# Mutating a helical minibinder against a metal-sensitive transcriptional regulator

The binder covers a long, mostly helical face of its target, a metal-sensitive transcriptional regulator from the Terrabacteria group. Leucines, valines, alanines and a phenylalanine make much of this surface nonpolar, with acidic and basic side chains set among them. The binder, an 84-residue miniprotein, lays three helices against it.

Target sequence: MQGQLRGIARMIEEDAYCIDVLTQLQAVSAACDAVGLKLLDDHVRTCVTDAVKVGEGSQKLDELTAAVRRFARR

Starting binder: SSEEEQIRETAEKILANRRKLLKKLIDTIKELLPDDEGFAEEAGNQIMGAFEEVSEEAMANPAEFLENRLKSQMEADEEEEENQ

Predicted structure:
């Protein structure tokens, strides 16, 4: 998998795309996004619990929004 | 060209899957705070707003988006290998 990923990265950097490469990228991205969502879900549960406890809803929402941006940019 | 369409379609599919996952995240917030619809609604609006902003940036240059996505994945895989 790592050698395939490096080959795909080089092809994209050189604008050398093909349907098989793009299909592999979509599949890998979907698997990674599922893991990333699990981690983000765990973060959300902590942030929501803390916001209710200490009344810091706005600050926790800003932290959550920043985490979402990092997830979406990955 | 056909390659440009395939690149854009792939980026769209990745972003569509992320949007679906984030909607599930918003559902989790609603389940955790069933009596605080105001906070849950605000959180959902801010989450989707942030995502749509990033999604719009990505679709402005889909090839760059896909390249950056792949580079980020390769960096994560290399970190995992250091322990083998």
């Amino acid at each position: 998998m790592q050698g395939q990923l490096r080959g795909i990265a080089r092809m994209i950097e050189e604008d050398a795309y093909c349907i098989d490469v793009l299909t592999q990228l979509q599949a890998v991205s979907a698997a990674c996004d599922a893991v990333g969502l699990k981690l983000l879900d765990d973060h959300v549960r902590t942030c929501v619990t803390d916001a209710v406890k200490v009344g810091e809803g706005s600050q926790k929402l800003d932290e959550l929004t920043a985490a979402v941006r990092r997830f979406a940019r990955r | 060209s056909s390659e440009e369409e395939q690149i854009r379609e792939t980026a769209e599919k990745i972003l569509a899957n992320r949007r679906k996952l984030l909607k599930k995240l918003i559902d989790t917030i609603k389940e955790l705070l069933p009596d605080d619809e105001g906070f849950a609604e605000e959180a959902g609006n801010q989450i989707m707003g942030a995502f749509e902003e990033v999604s719009e940036e990505a679709m402005a240059n889909p090839a760059e988006f896909l390249e950056n996505r792949l580079k980020s994945q390769m960096e994560a895989d290399e970190e995992e290998e250091e322990n083998q």

All structures and changes in binding described here come from prediction, not experiment. Each variant is built on the running best, initially the starting binder, and compared with it. Mutations always refer to the binder.

## L32I, A50D and K71L

With L32I, A50D and K71L, predicted binding is weaker. Binder I32 keeps the leucine's contacts with target R45 and V48 and adds V44, while binder D50 forms a salt bridge with target R69. However, K71L removes the salt bridge to target E13, and binder R18, L22 and L25 each lose some packing. These losses appear to outweigh the gains.

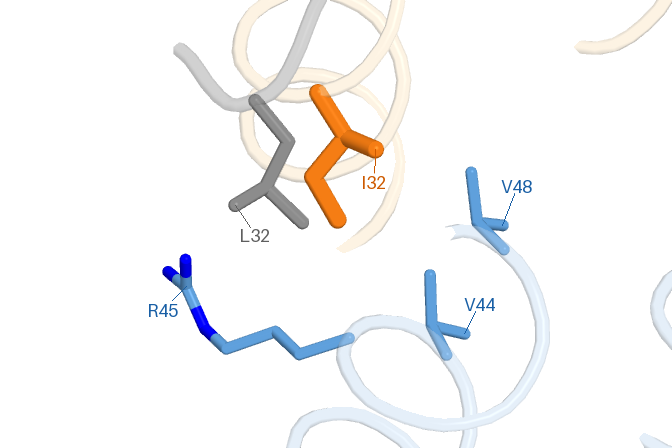
L32I beside target V44, R45 and V48, with the old side chain gray, the new one orange and target residues blue. Throughout, dashed lines are the polar contacts of just the one model drawn; the discussion ignores those that don't recur across predictions.

## L21R, L25W and L70E

This variant, L21R with L25W and L70E, scores far below the running best, and no reliable complex emerges. Originally, binder L21 lies against target D33 and L37, binder L25 against target L40, D41 and V44, and binder L70 against target I8, A9 and L25. Charge and a bulky ring probably suit these largely nonpolar sites poorly.

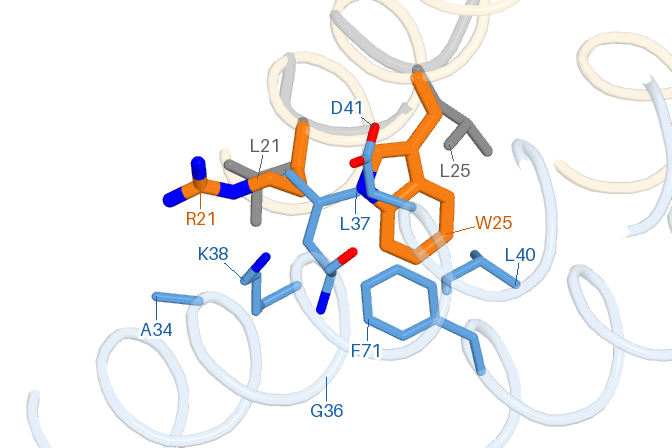
L25W and L21R laid onto the earlier pose, near target L37, L40, D41 and F71.

## E3K and R18I

E3K and R18I leave computed binding about level. Binder R18 forms a salt bridge with target D33 and hydrogen bonds to the backbone of target A72 and R74. Isoleucine gives these up but packs against target D33, F71 and A72. Binder K3 and Q46 gain hydrogen bonds to the target's D15 backbone and D62, respectively, which may compensate.

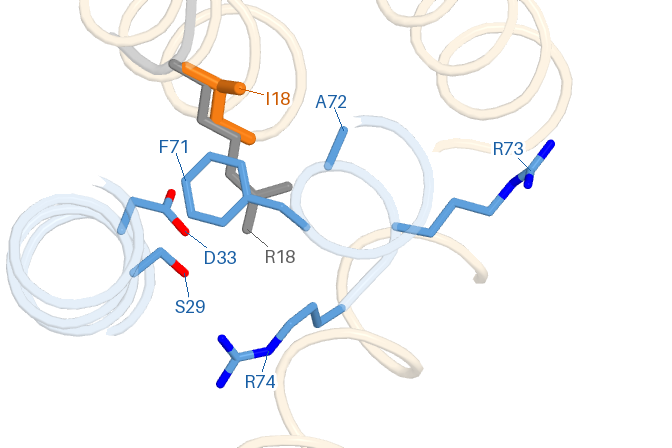
R18I among target D33, F71, A72 and R74.

## L25F, A43I and K71Y

Together, L25F, A43I and K71Y are expected to reduce affinity, and the binder's placement becomes uncertain. They enlarge the side chain facing target L40 and V44, branch an alanine that grazes target L61, and remove the charge paired with target E13. Any of these could be responsible.

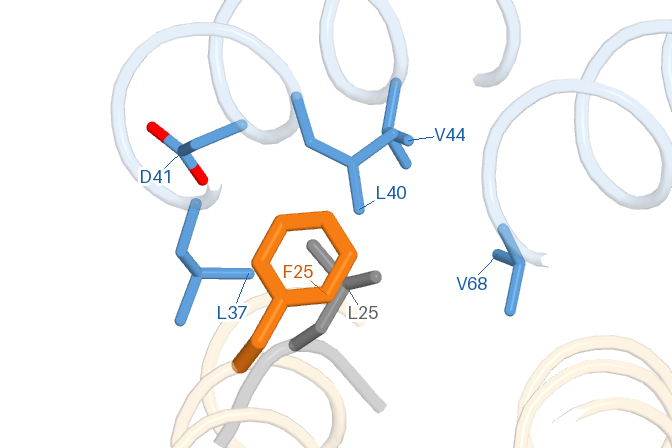
L25F near target L37, L40, D41 and V44.

## R18A, F51I and L66Q

Computed binding goes down sharply with R18A, F51I and L66Q, leaving no trustworthy pose. Alanine cannot reproduce the arginine's reach to target D33 and F71. The other mutations remove the ring against target A72 and put a polar amide where leucine meets target L25, so the likely cost is lost packing on all three helices.

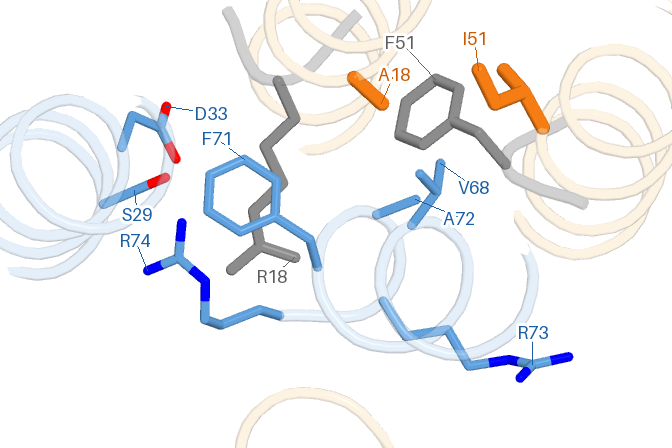
R18A and F51I around target D33, V68, F71 and A72.

## L22A and F51Y

Predicted binding is much weaker for L22A with F51Y, and the complex cannot be modelled with confidence. Binder L22 normally covers target V68 and F71, and binder F51 the adjacent A72. Shortening the leucine may leave a cavity, while tyrosine may bury a hydroxyl without a partner.

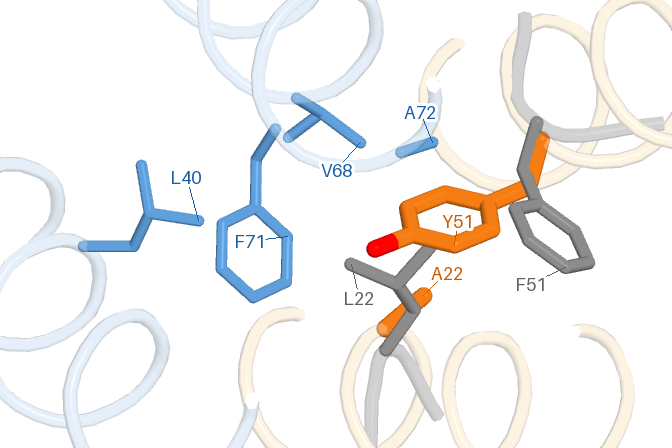
F51Y and L22A near target L40, V68, F71 and A72.

## I7L, L21D and E78Q

The combination of I7L, L21D and E78Q scores below the running best. Binder D21 still meets target L37 but loses target D33, plausibly because the carboxylates repel. Binder L7 keeps target L22 but loses Y17, and binder T28 no longer hydrogen-bonds to target D41. Binder position 78 has little contact to lose.

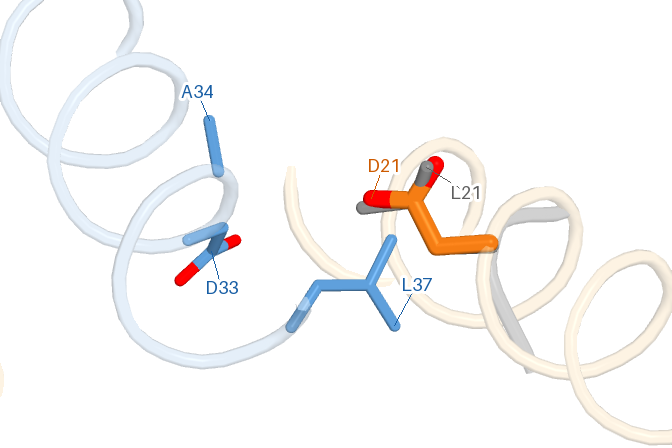
L21D beside target D33, A34 and L37.

## V54Q and A76E

V54Q and A76E are expected to lower affinity. Binder V54 packs on target A72 and R73, whereas glutamine retains only A72. Nearby, binder E57 loses its salt bridge with target R73, and binder F51 leaves target A72. Since binder position 76 makes no lasting contact in either form, disruption around position 54 is the likelier explanation.

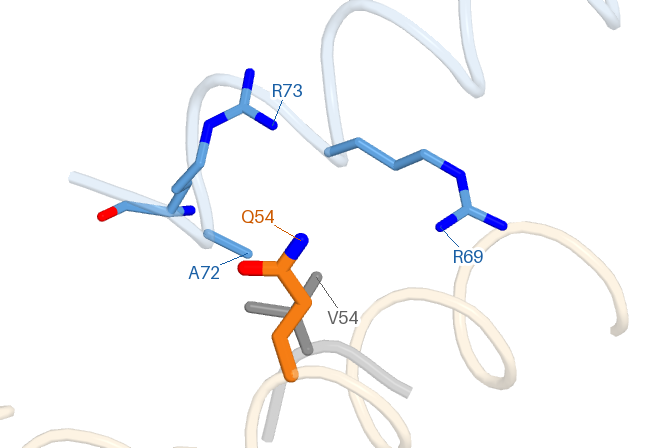
V54Q facing target R69, A72 and R73.

## L25F, Q46H and K71H

When L25F accompanies Q46H and K71H, computed binding goes down and the pose is unresolved. Q46H alters a contact with target L61. Every variant so far that enlarges binder L25 loses a dependable pose, suggesting limited room by target L40 and V44. Both L25F variants also replace the lysine paired with target E13, so the phenylalanine's effect is not isolated.

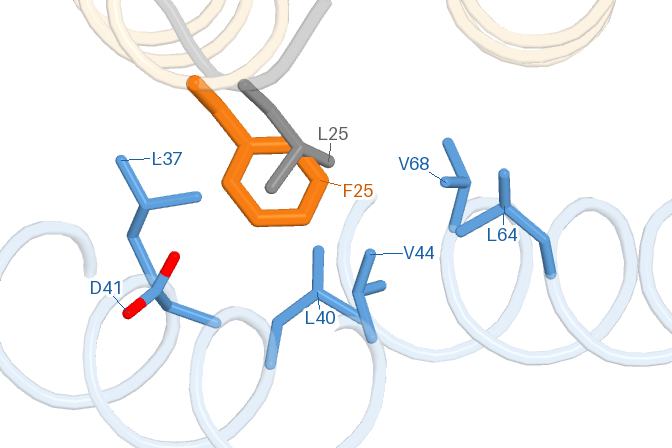
L25F with target L40, D41, V44, L64 and V68.

## R18L, R69K and L70A

Predicted binding is weaker after R18L, R69K and L70A. Binder L18 packs on target F71 and A72 but leaves D33, which now forms a salt bridge with binder K69. Binder A70 touches only target A9, giving up target I8 and L25. Binder L22 and F51 also lose contacts, so reduced nonpolar packing may outweigh the new charge pair.

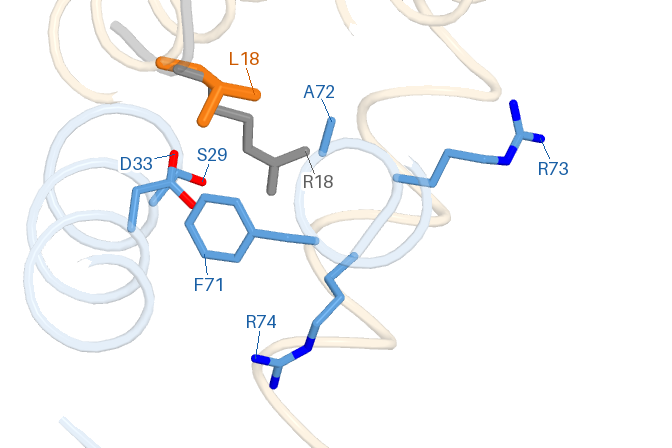
R18L near target D33, F71, A72 and R74.

## T28W, E42M and M74D

A variant carrying T28W, E42M and M74D scores below the running best. Binder W28 rests on target D41 without the threonine's hydrogen bond, and binder M42 only brushes target L61, where glutamate packs. Binder D74 abandons the methionine's contacts with target R6 and A9. Each mutation thus gives something up, and scattered new contacts apparently do not repay it.

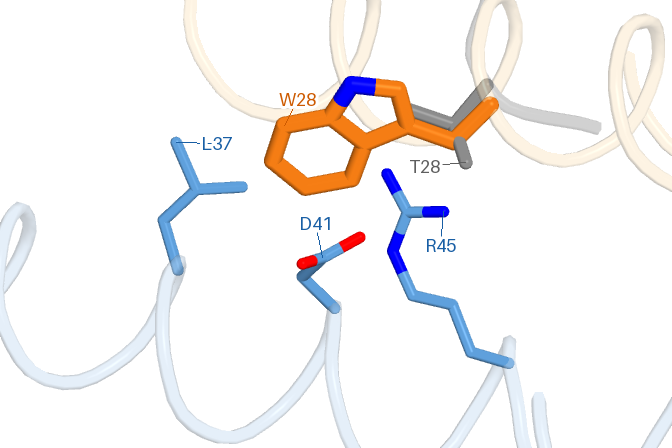
T28W beside target L37, D41 and R45.

## I47K, Q73N and D77L

I47K, Q73N and D77L are expected to reduce affinity greatly, and they yield no credible binding mode. Binder Q73 and D77 hardly touch the target in the running best, whereas binder I47 sits against target L64 and V68. Burying a lysine charge on that hydrophobic patch is the most plausible cause.

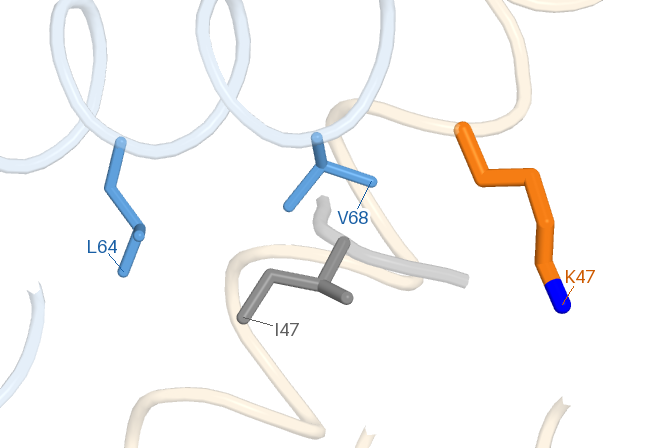
I47K laid onto the earlier pose, next to target L64 and V68.

## K13H, R18I and N45D

Predicted binding is essentially unchanged by K13H, R18I and N45D. Binder H13 adds a hydrogen bond to target Q26, binder I18 packs only on target D33, and binder position 45 stays out of contact. This second neutral result with R18I suggests that the arginine's salt bridge is dispensable.

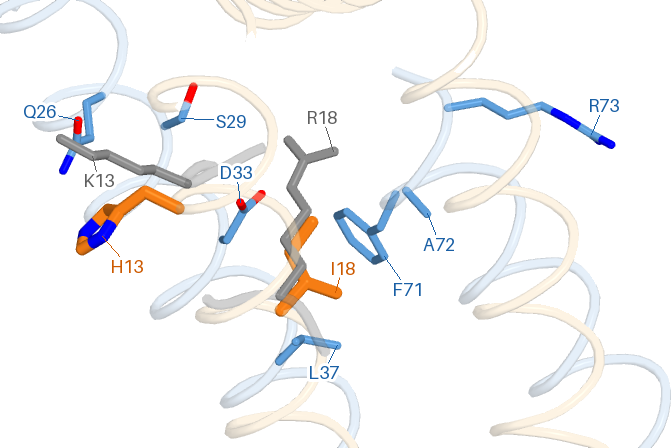
R18I and K13H with target Q26, S29, D33 and F71.

## I7F and E81F

With I7F and E81F, computed binding holds roughly steady. Binder F7 retains target L22 but not Y17, and binder F81 trades contact with target Q2 for a glancing approach to R6. Neither ring finds extensive packing at these ends of the interface.

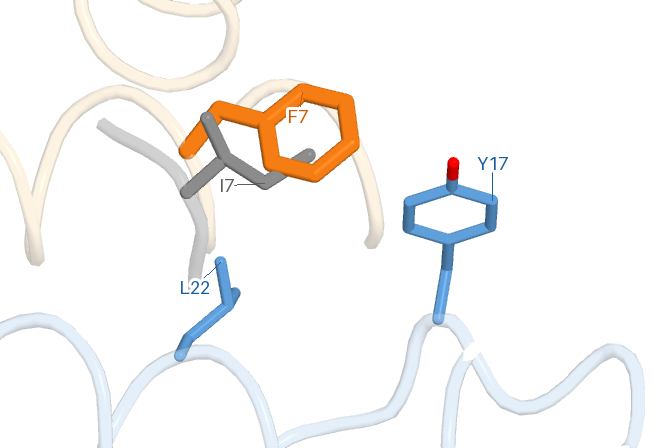
I7F beside target Y17 and L22.

## R18Q, N61D and R69K

R18Q, N61D and R69K make predicted binding stronger, and this variant becomes the running best. Binder Q18 hydrogen-bonds to target D33 and the A72 backbone while packing on target F71. Binder R69 sits close to the like-charged target R74; its replacement, K69, pairs with target D33 and hydrogen-bonds to the backbone of target A72 and R74. Binder Q73 gains a hydrogen bond to target S29, while binder D61 makes no steady contact.

The reorganized polar network probably explains the gain. R69K also occurs in the lower-scoring variant with R18L and L70A, so its value may depend on its neighbors.

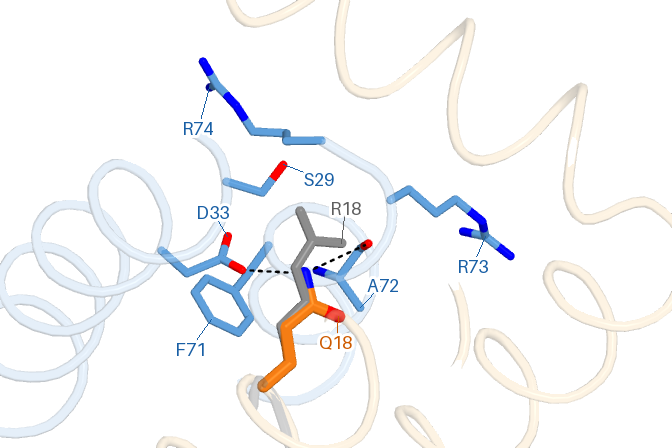
R18Q among target S29, D33, F71, A72 and R74.

## I7S and E81F

The pair I7S and E81F scores about the same as the new running best. Serine loses the isoleucine's contact with target Y17, and phenylalanine removes the salt bridge that binder E81 now makes with target R6. These peripheral contacts seem to contribute little.

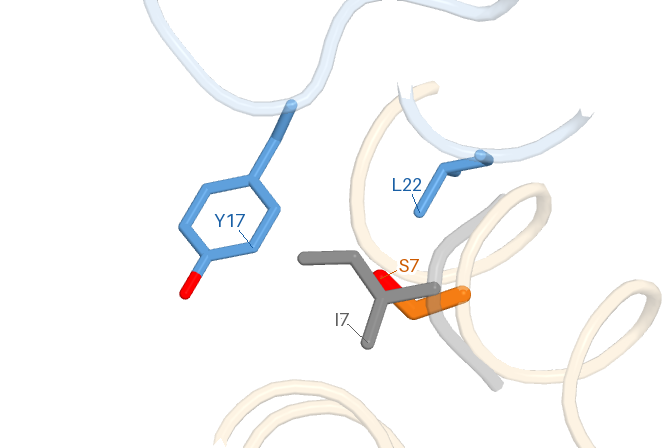
I7S near target Y17 and L22.

## F39N and Q73T

Computed binding goes down steeply with F39N and Q73T, and no convincing pose remains. Binder F39 lies against target G57, and its ring may also support the binder's own fold. Binder Q73 hydrogen-bonds to target S29 and packs on C32, which the shorter threonine may not reach. Either loss could matter.

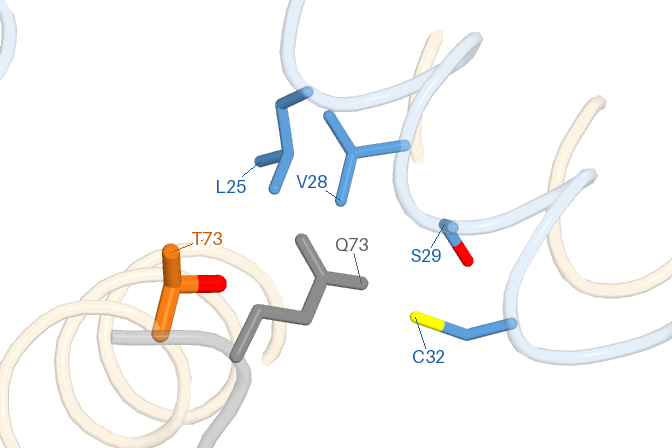
Q73T near target L25, V28, S29 and C32.

## E4K, E78D and E79D

E4K, E78D and E79D have no appreciable effect on predicted affinity. None of these binder positions holds a steady target contact before or after, and E78 only skims target R6. Their charge and length presumably matter little because they face mostly solvent.

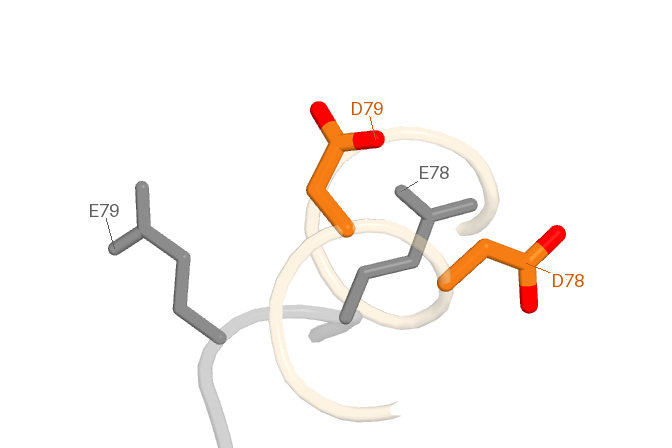
E78D and E79D, with the old binder laid onto the new pose and no target residue close enough to draw.

## A43W and D77T

Predicted binding is far stronger with A43W and D77T, making this variant the running best. Where alanine scarcely reaches target L61, binder W43 packs against target C47, V48, A51, G57, K60, L61 and L64. Binder F39 gives up target G57 and lies against V48. Binder T77, like the aspartate, only grazes target L5.

The gain therefore most likely comes from the indole filling a largely nonpolar pocket. The earlier A43I variant scores lower, but isoleucine is smaller and arrives with L25F and K71Y.

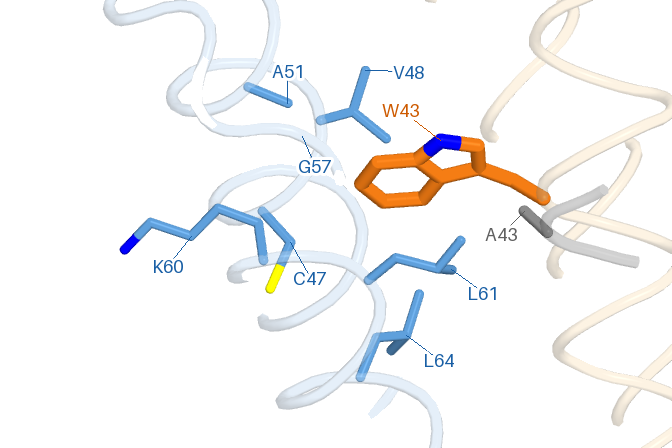
A43W among target C47, V48, A51, G57, K60, L61 and L64.

## The final design

The best design overall carries R18Q, A43W, N61D, R69K and D77T. It scores far above the starting binder, and its interface is predicted with confidence.

Final binder: SSEEEQIRETAEKILANQRKLLKKLIDTIKELLPDDEGFAEEWGNQIMGAFEEVSEEAMADPAEFLENKLKSQMEATEEEEENQ

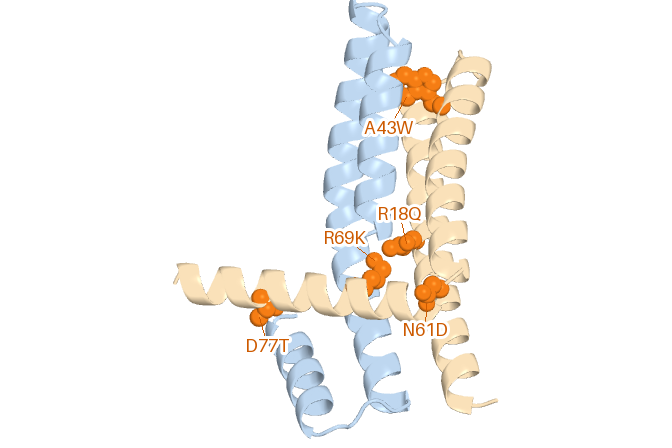
The final complex, with the target pale blue, the binder pale orange and side chains that differ from the start as orange spheres.

## What the target asks of a binder

Because the mutations come in groups, preferences at single positions remain inferences. The predictions favor a continuous hydrophobic core, with tryptophan at binder position 43 in the pocket by target V48, L61 and L64. They favor keeping binder L21, L22, L25 and I47 against the target surface from L37 to F71, along with binder F39, F51 and V54. Binder L70 covers target I8, I12 and L25.

Around target S29, D33 and the A72 and R74 backbone, the predictions favor hydrogen-bonding side chains: binder Q18, K69 and Q73 together. Binder T28, E53, E57 and K71 also appear worth keeping as partners for charged target residues, whereas binder positions 4, 7, 78, 79 and 81 tolerate change.

The patterns to avoid, on these predictions, are charge at binder positions 21, 47 and 70, aromatic bulk at 25, and truncation to alanine at 18, 22 and 70. Added size appears to pay only where the target offers a pocket to fill.